The binder covered a surface of a Spiroplasma transcriptional repressor that ran from helices onto neighboring strands and mixed nonpolar, aromatic and charged side chains. All structures and outcomes described here were computed, and none was tested by experiment.

Target sequence: MEKNQVKYDDILQKLQDKDYRLTDIRKAIIKIFTTEKDISINDIISKLKKNNDVVNIMSVYNTIDLLMKEHIIHANVFEDKQVYYELSDNAIHVICNICHKIIHFDDDEIAKIGFLDLDKLTTFLETKKKFLFSHFTLEVHGICANCQKQMKKV

Starting binder, a 64-residue minibinder: SLVAELYELIKHPGDPAYMERARQVFREIEREAKRRGLTQTDEYARARMQYMEARIVARALANQ

Computed backbone of the complex, before any changes:
Amino acid sequence: MEKNQVKYDDILQKLQDKDYRLTDIRKAIIKIFTTEKDISINDIISKLKKNNDVVNIMSVYNTIDLLMKEHIIHANVFEDKQVYYELSDNAIHVICNICHKIIHFDDDEIAKIGFLDLDKLTTFLETKKKFLFSHFTLEVHGICANCQKQMKKV
Amino acid sequence: SLVAELYELIKHPGDPAYMERARQVFREIEREAKRRGLTQTDEYARARMQYMEARIVARALANQ
Repeated sequence: MEKNQVKYDDILQKLQDKDYRLTDIRKAIIKIFTTEKDISINDIISKLKKNNDVVNIMSVYNTIDLLMKEHIIHANVFEDKQVYYELSDNAIHVICNICHKIIHFDDDEIAKIGFLDLDKLTTFLETKKKFLFSHFTLEVHGICANCQKQMKKV
Repeated sequence: SLVAELYELIKHPGDPAYMERARQVFREIEREAKRRGLTQTDEYARARMQYMEARIVARALANQ
């Protein structure tokens, strides 16, 4: 089973457990979130239209509100001052200071880096601080390989 | 119109005075939509979402 399918099924189960209706448009939006890292509402609408889905704008907005309320997604604002949404999942955002391109890591890459013992962190937070761990986001700022090459051409 | 005014105000998410006025204008839009039974229209849904996203941007700018 693909990792994206597992995330999709987990989200649907969470919403079903809370008695939310899982309409076709809601399922389609959730599917998009399992395959996209940072996506705007306009991009969601465009993807839905390309798949021949009937798009009711109010349904899209209500689904985003629902997923935000349930902490399934969260909002980011980047340097373009636009709002992008992503799953509330562990994330490492590597951002070039020059071209502003974002390199995203998948779950396997995050696990292989091994910079953080999540089991120890989760256990510490839950037992010593009575804090239920959800997810983390790490931002790394630097200069990408392409921009480094452009600097050396001078 | 109130919606046109809202869209001009939210162009300035870094200005607290503009965002406070935007809040007042959106409350009026919401009040009128409820009174007229227009809360299920695409126009209202768009206005609400654009206002909410402007608030998200304003909050992000205030944290810089």

The binder presented mainly its third helix. Its Gln40, Ala45 and Met49 lay against the target's helical residues Ile41, Met58 and Tyr61, and its Arg48 formed a salt bridge with target Asp65. Farther along, binder Glu53, Ile56, Val57 and Ala60 covered the target's strand residues Ala75, Val77, Lys81, Val83 and Tyr85. Each mutant was made from the best design so far, called the parent sequence, and compared with it.

## Mutant 1: D42L and M49I

The D42L/M49I mutant was predicted to bind far less strongly than the parent sequence. In helix 3, Asp42 had grazed target Ile57, while Met49 had rested on target Ile41 and Tyr61. Branched isoleucine may have lacked methionine's reach, but the mutant had no reliable docked structure in which to check this.

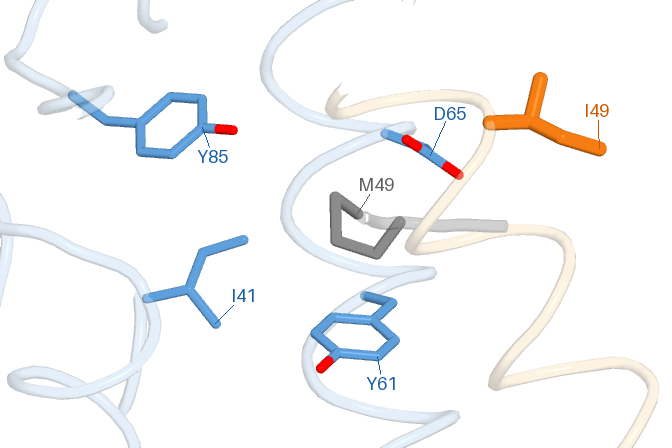
M49I is overlaid on the parent's pose near target Ile41 and Tyr61, with the old side chain gray, the new one orange and target residues blue. These views use one predicted model apiece and draw its polar contacts as dashes; the text counts only contacts that most of the models share.

## Mutant 2: A45L and A60L

For A45L with A60L, the prediction was a large regression. Binder Ala45 had sat against target Met58 and Tyr61, and Ala60 against target Val77. The mutant could not be placed with confidence, perhaps because leucine crowded a site where a methyl group had already reached the target.

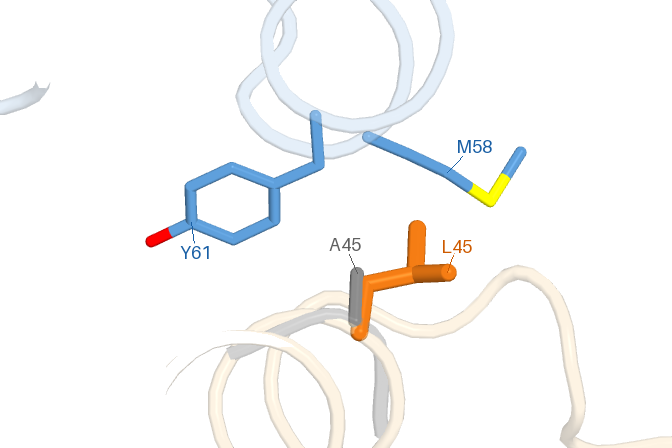
A45L is overlaid on the parent's pose beside target Met58 and Tyr61.

## Mutant 3: M49F and A60H

Introduced together, M49F and A60H improved the predicted affinity. Phe49 kept methionine's contacts with target Ile41 and Tyr61 and added Ile64 and Tyr85, suggesting that a flat, nonpolar ring filled this hydrophobic site more completely. His60 stayed on target Val77, and binder Leu61 now met target Lys81. Both substitutions were carried forward, although their contributions could not be separated.

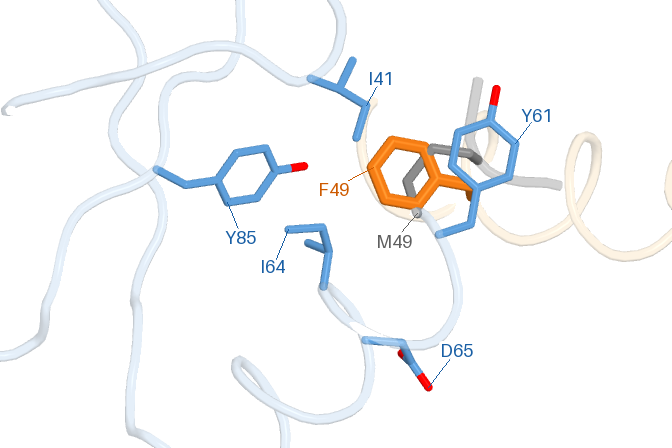
M49F is shown among target Ile41, Tyr61, Ile64 and Tyr85.

## Mutant 4: F49L and L61V

With F49L and L61V, the modelled interaction lost much of its strength. Leu49 reached only target Ile41 and Tyr61, giving up Ile64 and Tyr85. Farther along helix 3, Val61 lost leucine's contact with target Lys81. Both side chains stayed hydrophobic but shrank, so poorer surface coverage was a likely cause.

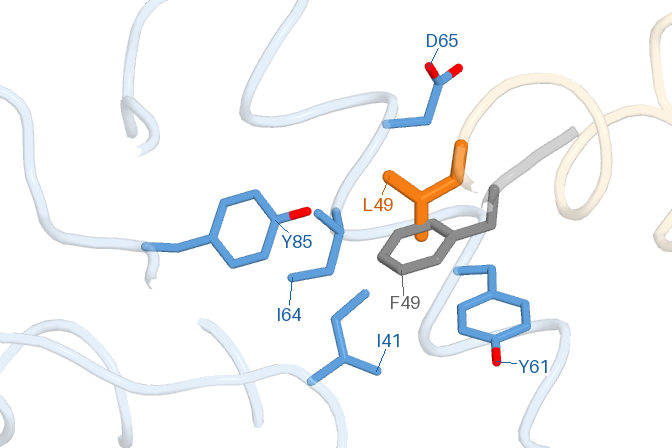
F49L is shown with target Ile41, Tyr61, Ile64 and Tyr85.

## Mutant 5: A45L and F49Y

A45L with F49Y was expected to weaken the complex greatly. Leu45 touched target Tyr61 as well as Met58, and Tyr49 exchanged packing against target Tyr85 for a hydrogen bond to it. Binder Val57 gained target Lys81, while binder Leu61 shifted from Lys81 to Asp80. These contacts did not explain the loss, though bulk at 45 or a partly buried hydroxyl at 49 may have been costly.

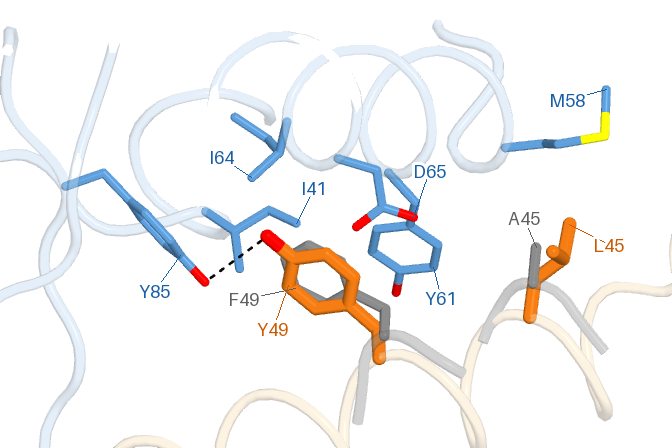
F49Y and A45L are shown near target Ile41, Met58, Tyr61 and Tyr85.

## Mutant 6: F49Y and E53K

The F49Y/E53K mutant appeared in the model to bind far more weakly than the parent sequence, and no dependable pose emerged. Binder Glu53 had lain against target Val83 and hydrogen-bonded to Tyr85. Lysine reversed the charge and could not accept that bond, while Tyr49 again brought a hydroxyl to a largely nonpolar site.

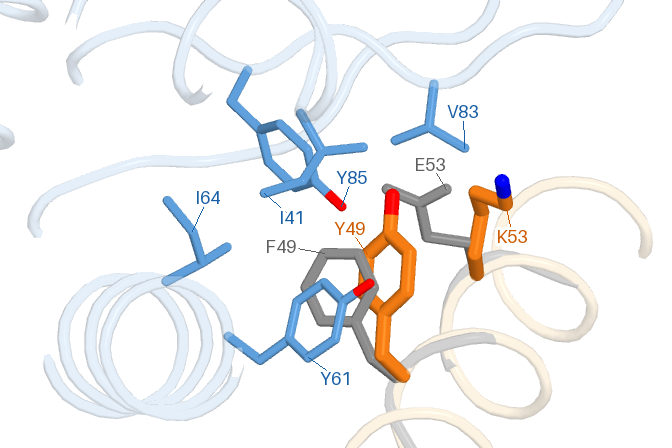
F49Y and E53K are overlaid on the parent's pose near target Tyr61, Val83 and Tyr85.

## Mutant 7: E53L and V57W

For E53L with V57W, the computed result was a steep decline. Leucine could not reproduce Glu53's hydrogen bond to target Tyr85, and tryptophan may have been too large where Val57 had met target Val77. The binding arrangement was too uncertain to distinguish these explanations.

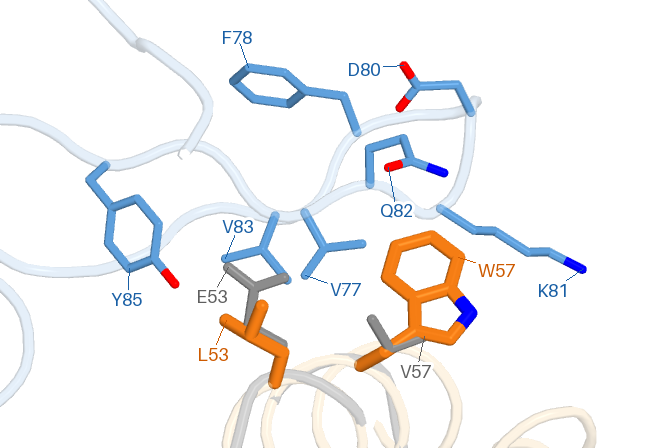
E53L and V57W are overlaid on the parent's pose near target Val77, Lys81, Val83 and Tyr85.

## Mutant 8: L6F and R46D

Introducing L6F and R46D raised the predicted affinity. Position 6, in helix 1, made no lasting target contact before or after. In helix 3, Arg46 had simply rested against target Tyr61, whereas Asp46 also hydrogen-bonded to it. A short carboxylate plausibly suited the tyrosine hydroxyl, although an indirect effect of Phe6 remained possible. Both substitutions entered the parent sequence.

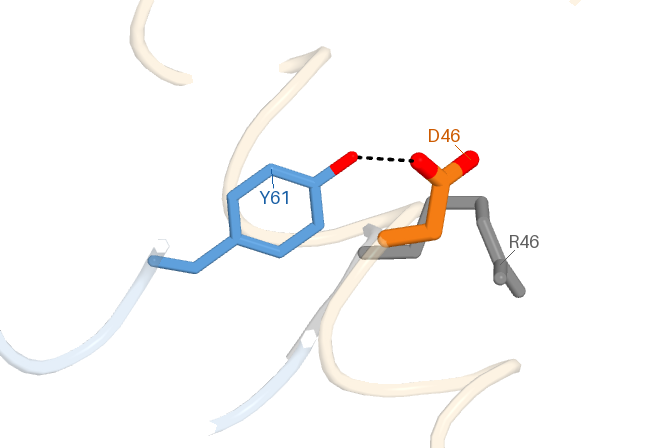
R46D is shown beside target Tyr61.

## Mutant 9: V3I and E43D

The V3I/E43D mutant kept roughly the predicted binding strength of the parent sequence. Neither position, in helices 1 and 3 respectively, engaged the target consistently with either side chain. Such conservative substitutions away from the contacts probably altered little, and they were not retained.

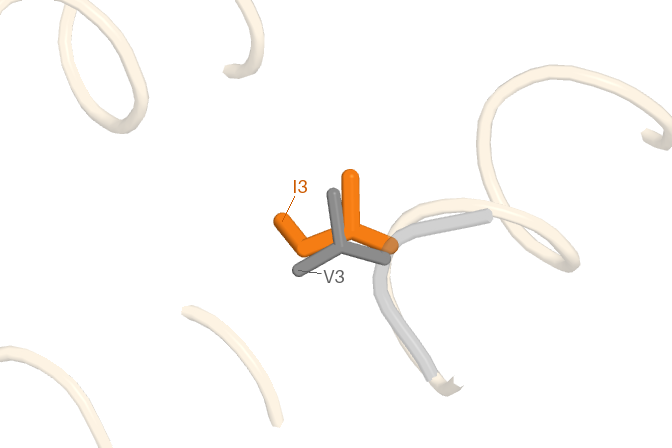
V3I is shown with no target residue close enough to be drawn.

## Mutant 10: D46Y and I56L

D46Y with I56L was expected to weaken the complex. Tyr46 still lay against target Tyr61 but lacked aspartate's hydrogen bond. Leu56 preserved isoleucine's contacts with target Ala75 and Val83, and binder His60 gained a hydrogen bond to the backbone of target Val77. The missing bond at 46 was the most evident cost, though leucine's different shape may also have mattered.

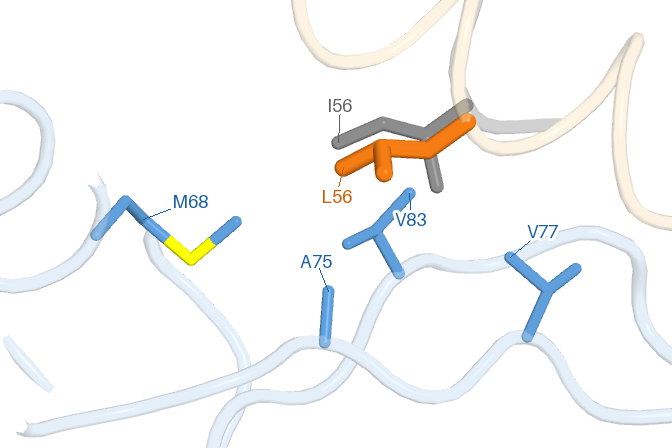
I56L is shown near target Ala75, Val77 and Val83.

## Mutant 11: Q50S and M52F

The Q50S/M52F mutant was predicted to bind more strongly than the parent sequence. In helix 3, Ser50 gave up glutamine's marginal contact with target Tyr61. Met52 had only brushed target Asp65 and Tyr85, whereas Phe52 settled against Met68, a favorable kind of pairing between an aromatic ring and methionine.

Binder Ala45 also gained contact with target Tyr61, while Asp46 lost its packing there and binder Leu61 left target Lys81. The new nonpolar contact at 52 may have outweighed these losses. Both substitutions were kept.

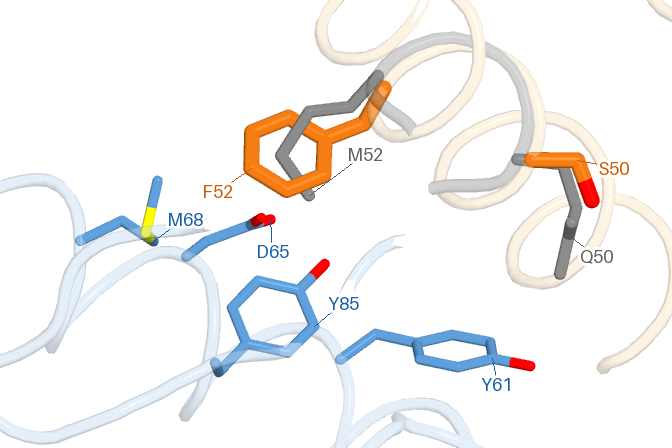
M52F and Q50S are shown near target Tyr61, Asp65, Met68 and Tyr85.

## Mutant 12: T39I and F52W

For T39I with F52W, the prediction was a severe setback. Binder loop position 39 only skimmed target Met58 with either side chain. Trp52 retained target Met68 and added Ile64 and Tyr85, so the contacts offered no clear explanation. The larger ring may have fitted awkwardly, or isoleucine may have disturbed the loop.

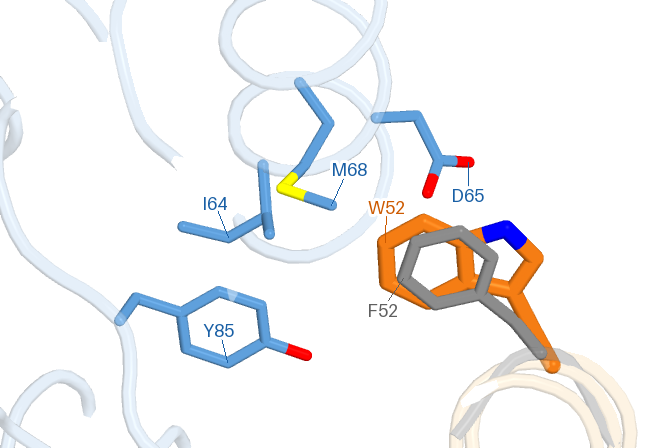
F52W is shown among target Ile64, Asp65, Met68 and Tyr85.

## Mutant 13: D46E and F49Y

Together, D46E and F49Y sharply reduced the computed affinity. Glu46, one methylene longer than aspartate, lost the hydrogen bond to target Tyr61 and hardly reached it. Tyr49 bonded to target Tyr85 but lost Ile64, and binder Arg48 gained a hydrogen bond to target Asn62. The new polar contacts apparently did not compensate.

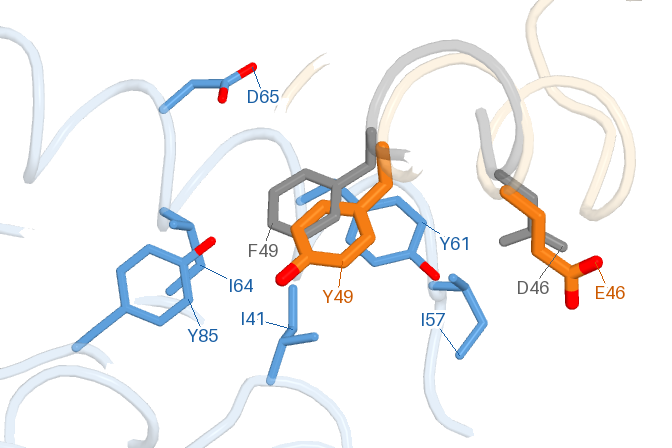
F49Y and D46E are shown near target Ile41, Tyr61, Ile64 and Tyr85.

## Mutant 14: Q40G and F52R

With Q40G and F52R, the modelled interaction lost strength. Binder loop position 40 remained at the fringe of target Met58. Arg52 abandoned target Met68 for a salt bridge with Asp65, and binder Glu53 gained packing against target Tyr85. Because binder Arg48 already paired with Asp65, a second charge may have been worth less than the aromatic contact. Glycine may also have loosened the loop.

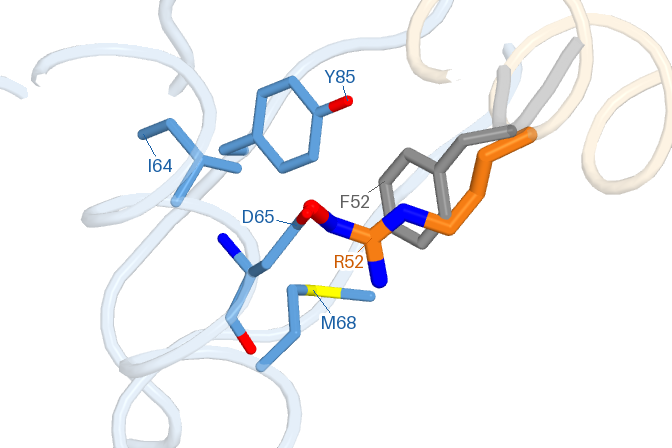
F52R is shown near target Asp65 and Met68.

## Mutant 15: A45Y and Q64N

A45Y with Q64N was expected to give a weaker complex. Tyr45 kept alanine's contacts with target Met58 and Tyr61 and added Asn62. At the binder's C-terminus, the shorter Asn64 lost glutamine's hydrogen bond to target Asp80. Either that loss or crowding at 45 could have been responsible.

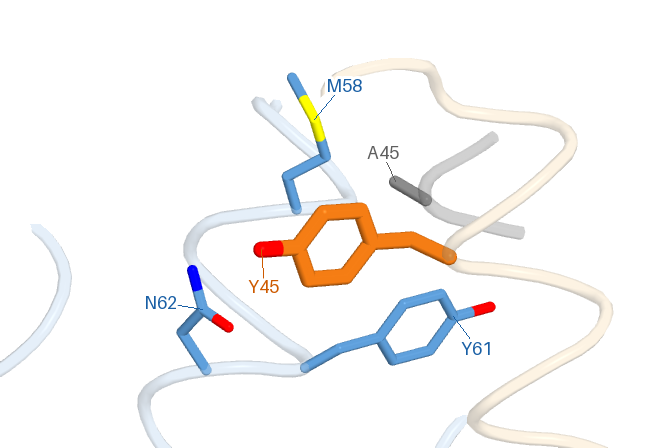
A45Y is shown beside target Met58, Tyr61 and Asn62.

## Mutant 16: E53K and V57A

The E53K/V57A mutant was predicted to bind much less strongly than the parent sequence, and its placement was uncertain. Lysine again removed the binder's acceptor for target Tyr85, while alanine trimmed the side chain that had covered target Val77 and Lys81. Both substitutions plausibly loosened the hold on the strands.

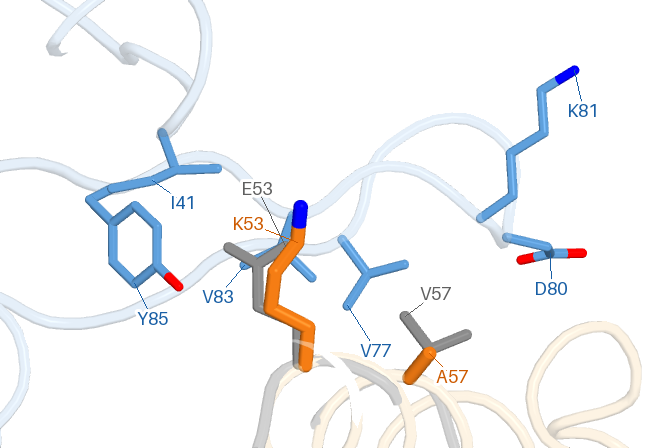
E53K and V57A are overlaid on the parent's pose near target Val77, Lys81, Val83 and Tyr85.

## Mutant 17: A45F and F49W

For A45F with F49W, the computed outcome was a large decline. Phe45 reached the same target residues as alanine, Met58 and Tyr61. Trp49 kept phenylalanine's partners, touched target Asp65 and hydrogen-bonded to Tyr85, but binder Arg48 lost its salt bridge with Asp65. The two larger side chains may have disrupted that charge pair.

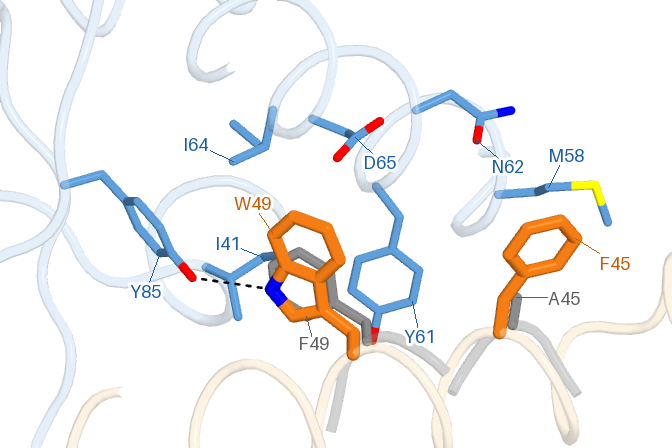
F49W and A45F are shown near target Met58, Tyr61, Asp65 and Tyr85.

## Mutant 18: F52D and L61F

Introducing F52D and L61F greatly lowered the predicted affinity and left no trustworthy docked structure. Aspartate replaced the ring that had covered target Met68 and may have been repelled by nearby Asp65. Phenylalanine added bulk where binder Leu61 had touched target Asp80, with unknown effect.

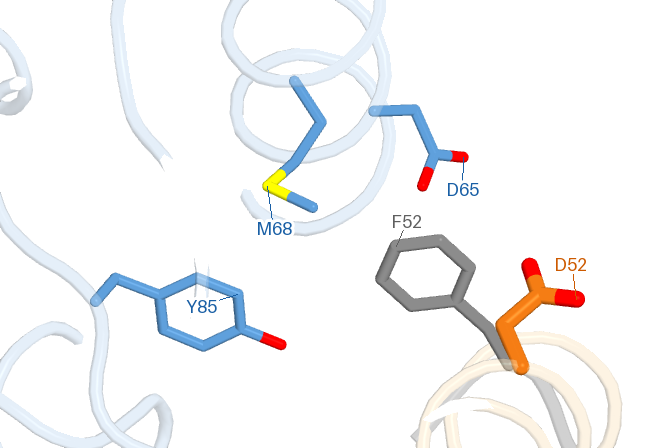
F52D is overlaid on the parent's pose near target Asp65, Met68 and Tyr85.

## The final design

The best design overall was mutant 11, which carried L6F, R46D, M49F, Q50S, M52F and A60H. It had a confidently modelled interface and was predicted to bind far better than the starting binder.

Final sequence: SLVAEFYELIKHPGDPAYMERARQVFREIEREAKRRGLTQTDEYADARFSYFEARIVARHLANQ

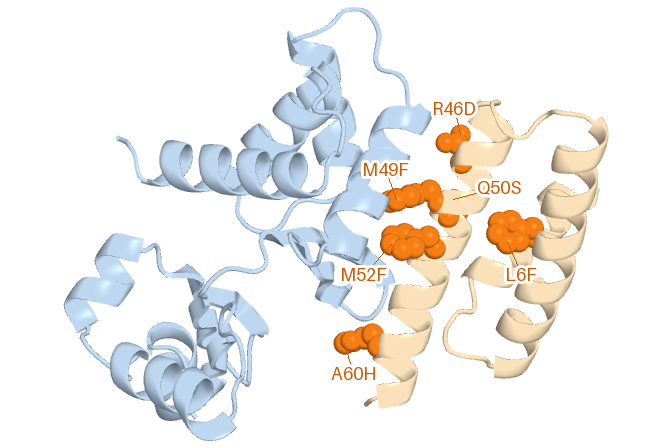
The final complex is shown with the target pale blue, the binder pale orange and side chains that differ from the start as orange spheres.

Since substitutions came in pairs, the preferences at individual positions remained inferences. Against the target's helices, the predictions favored phenylalanine at binder position 49, covering Ile41, Tyr61 and Ile64, and another at 52, covering Met68. Around these they favored a small Ala45 against Met58 and Tyr61, a short Asp46 hydrogen-bonded to Tyr61, and Arg48 paired with Asp65.

On the strands, they favored binder Glu53 as an acceptor for target Tyr85, with the medium-sized, branched Ile56 and Val57 covering Ala75, Val83, Val77 and Lys81. Binder His60, Leu61 and Gln64 gathered around target Asp80 in the adjoining loop, with His60 and Gln64 hydrogen-bonded to it.

The predictions disfavored mutants with bulk at 45, tyrosine, tryptophan or aliphatic residues at 49, tryptophan or a charge at 52, loss of the carboxylate at 53, or a marked size change at 57. Overall, they favored side chains of matching size and polarity over those that merely touched more of the target.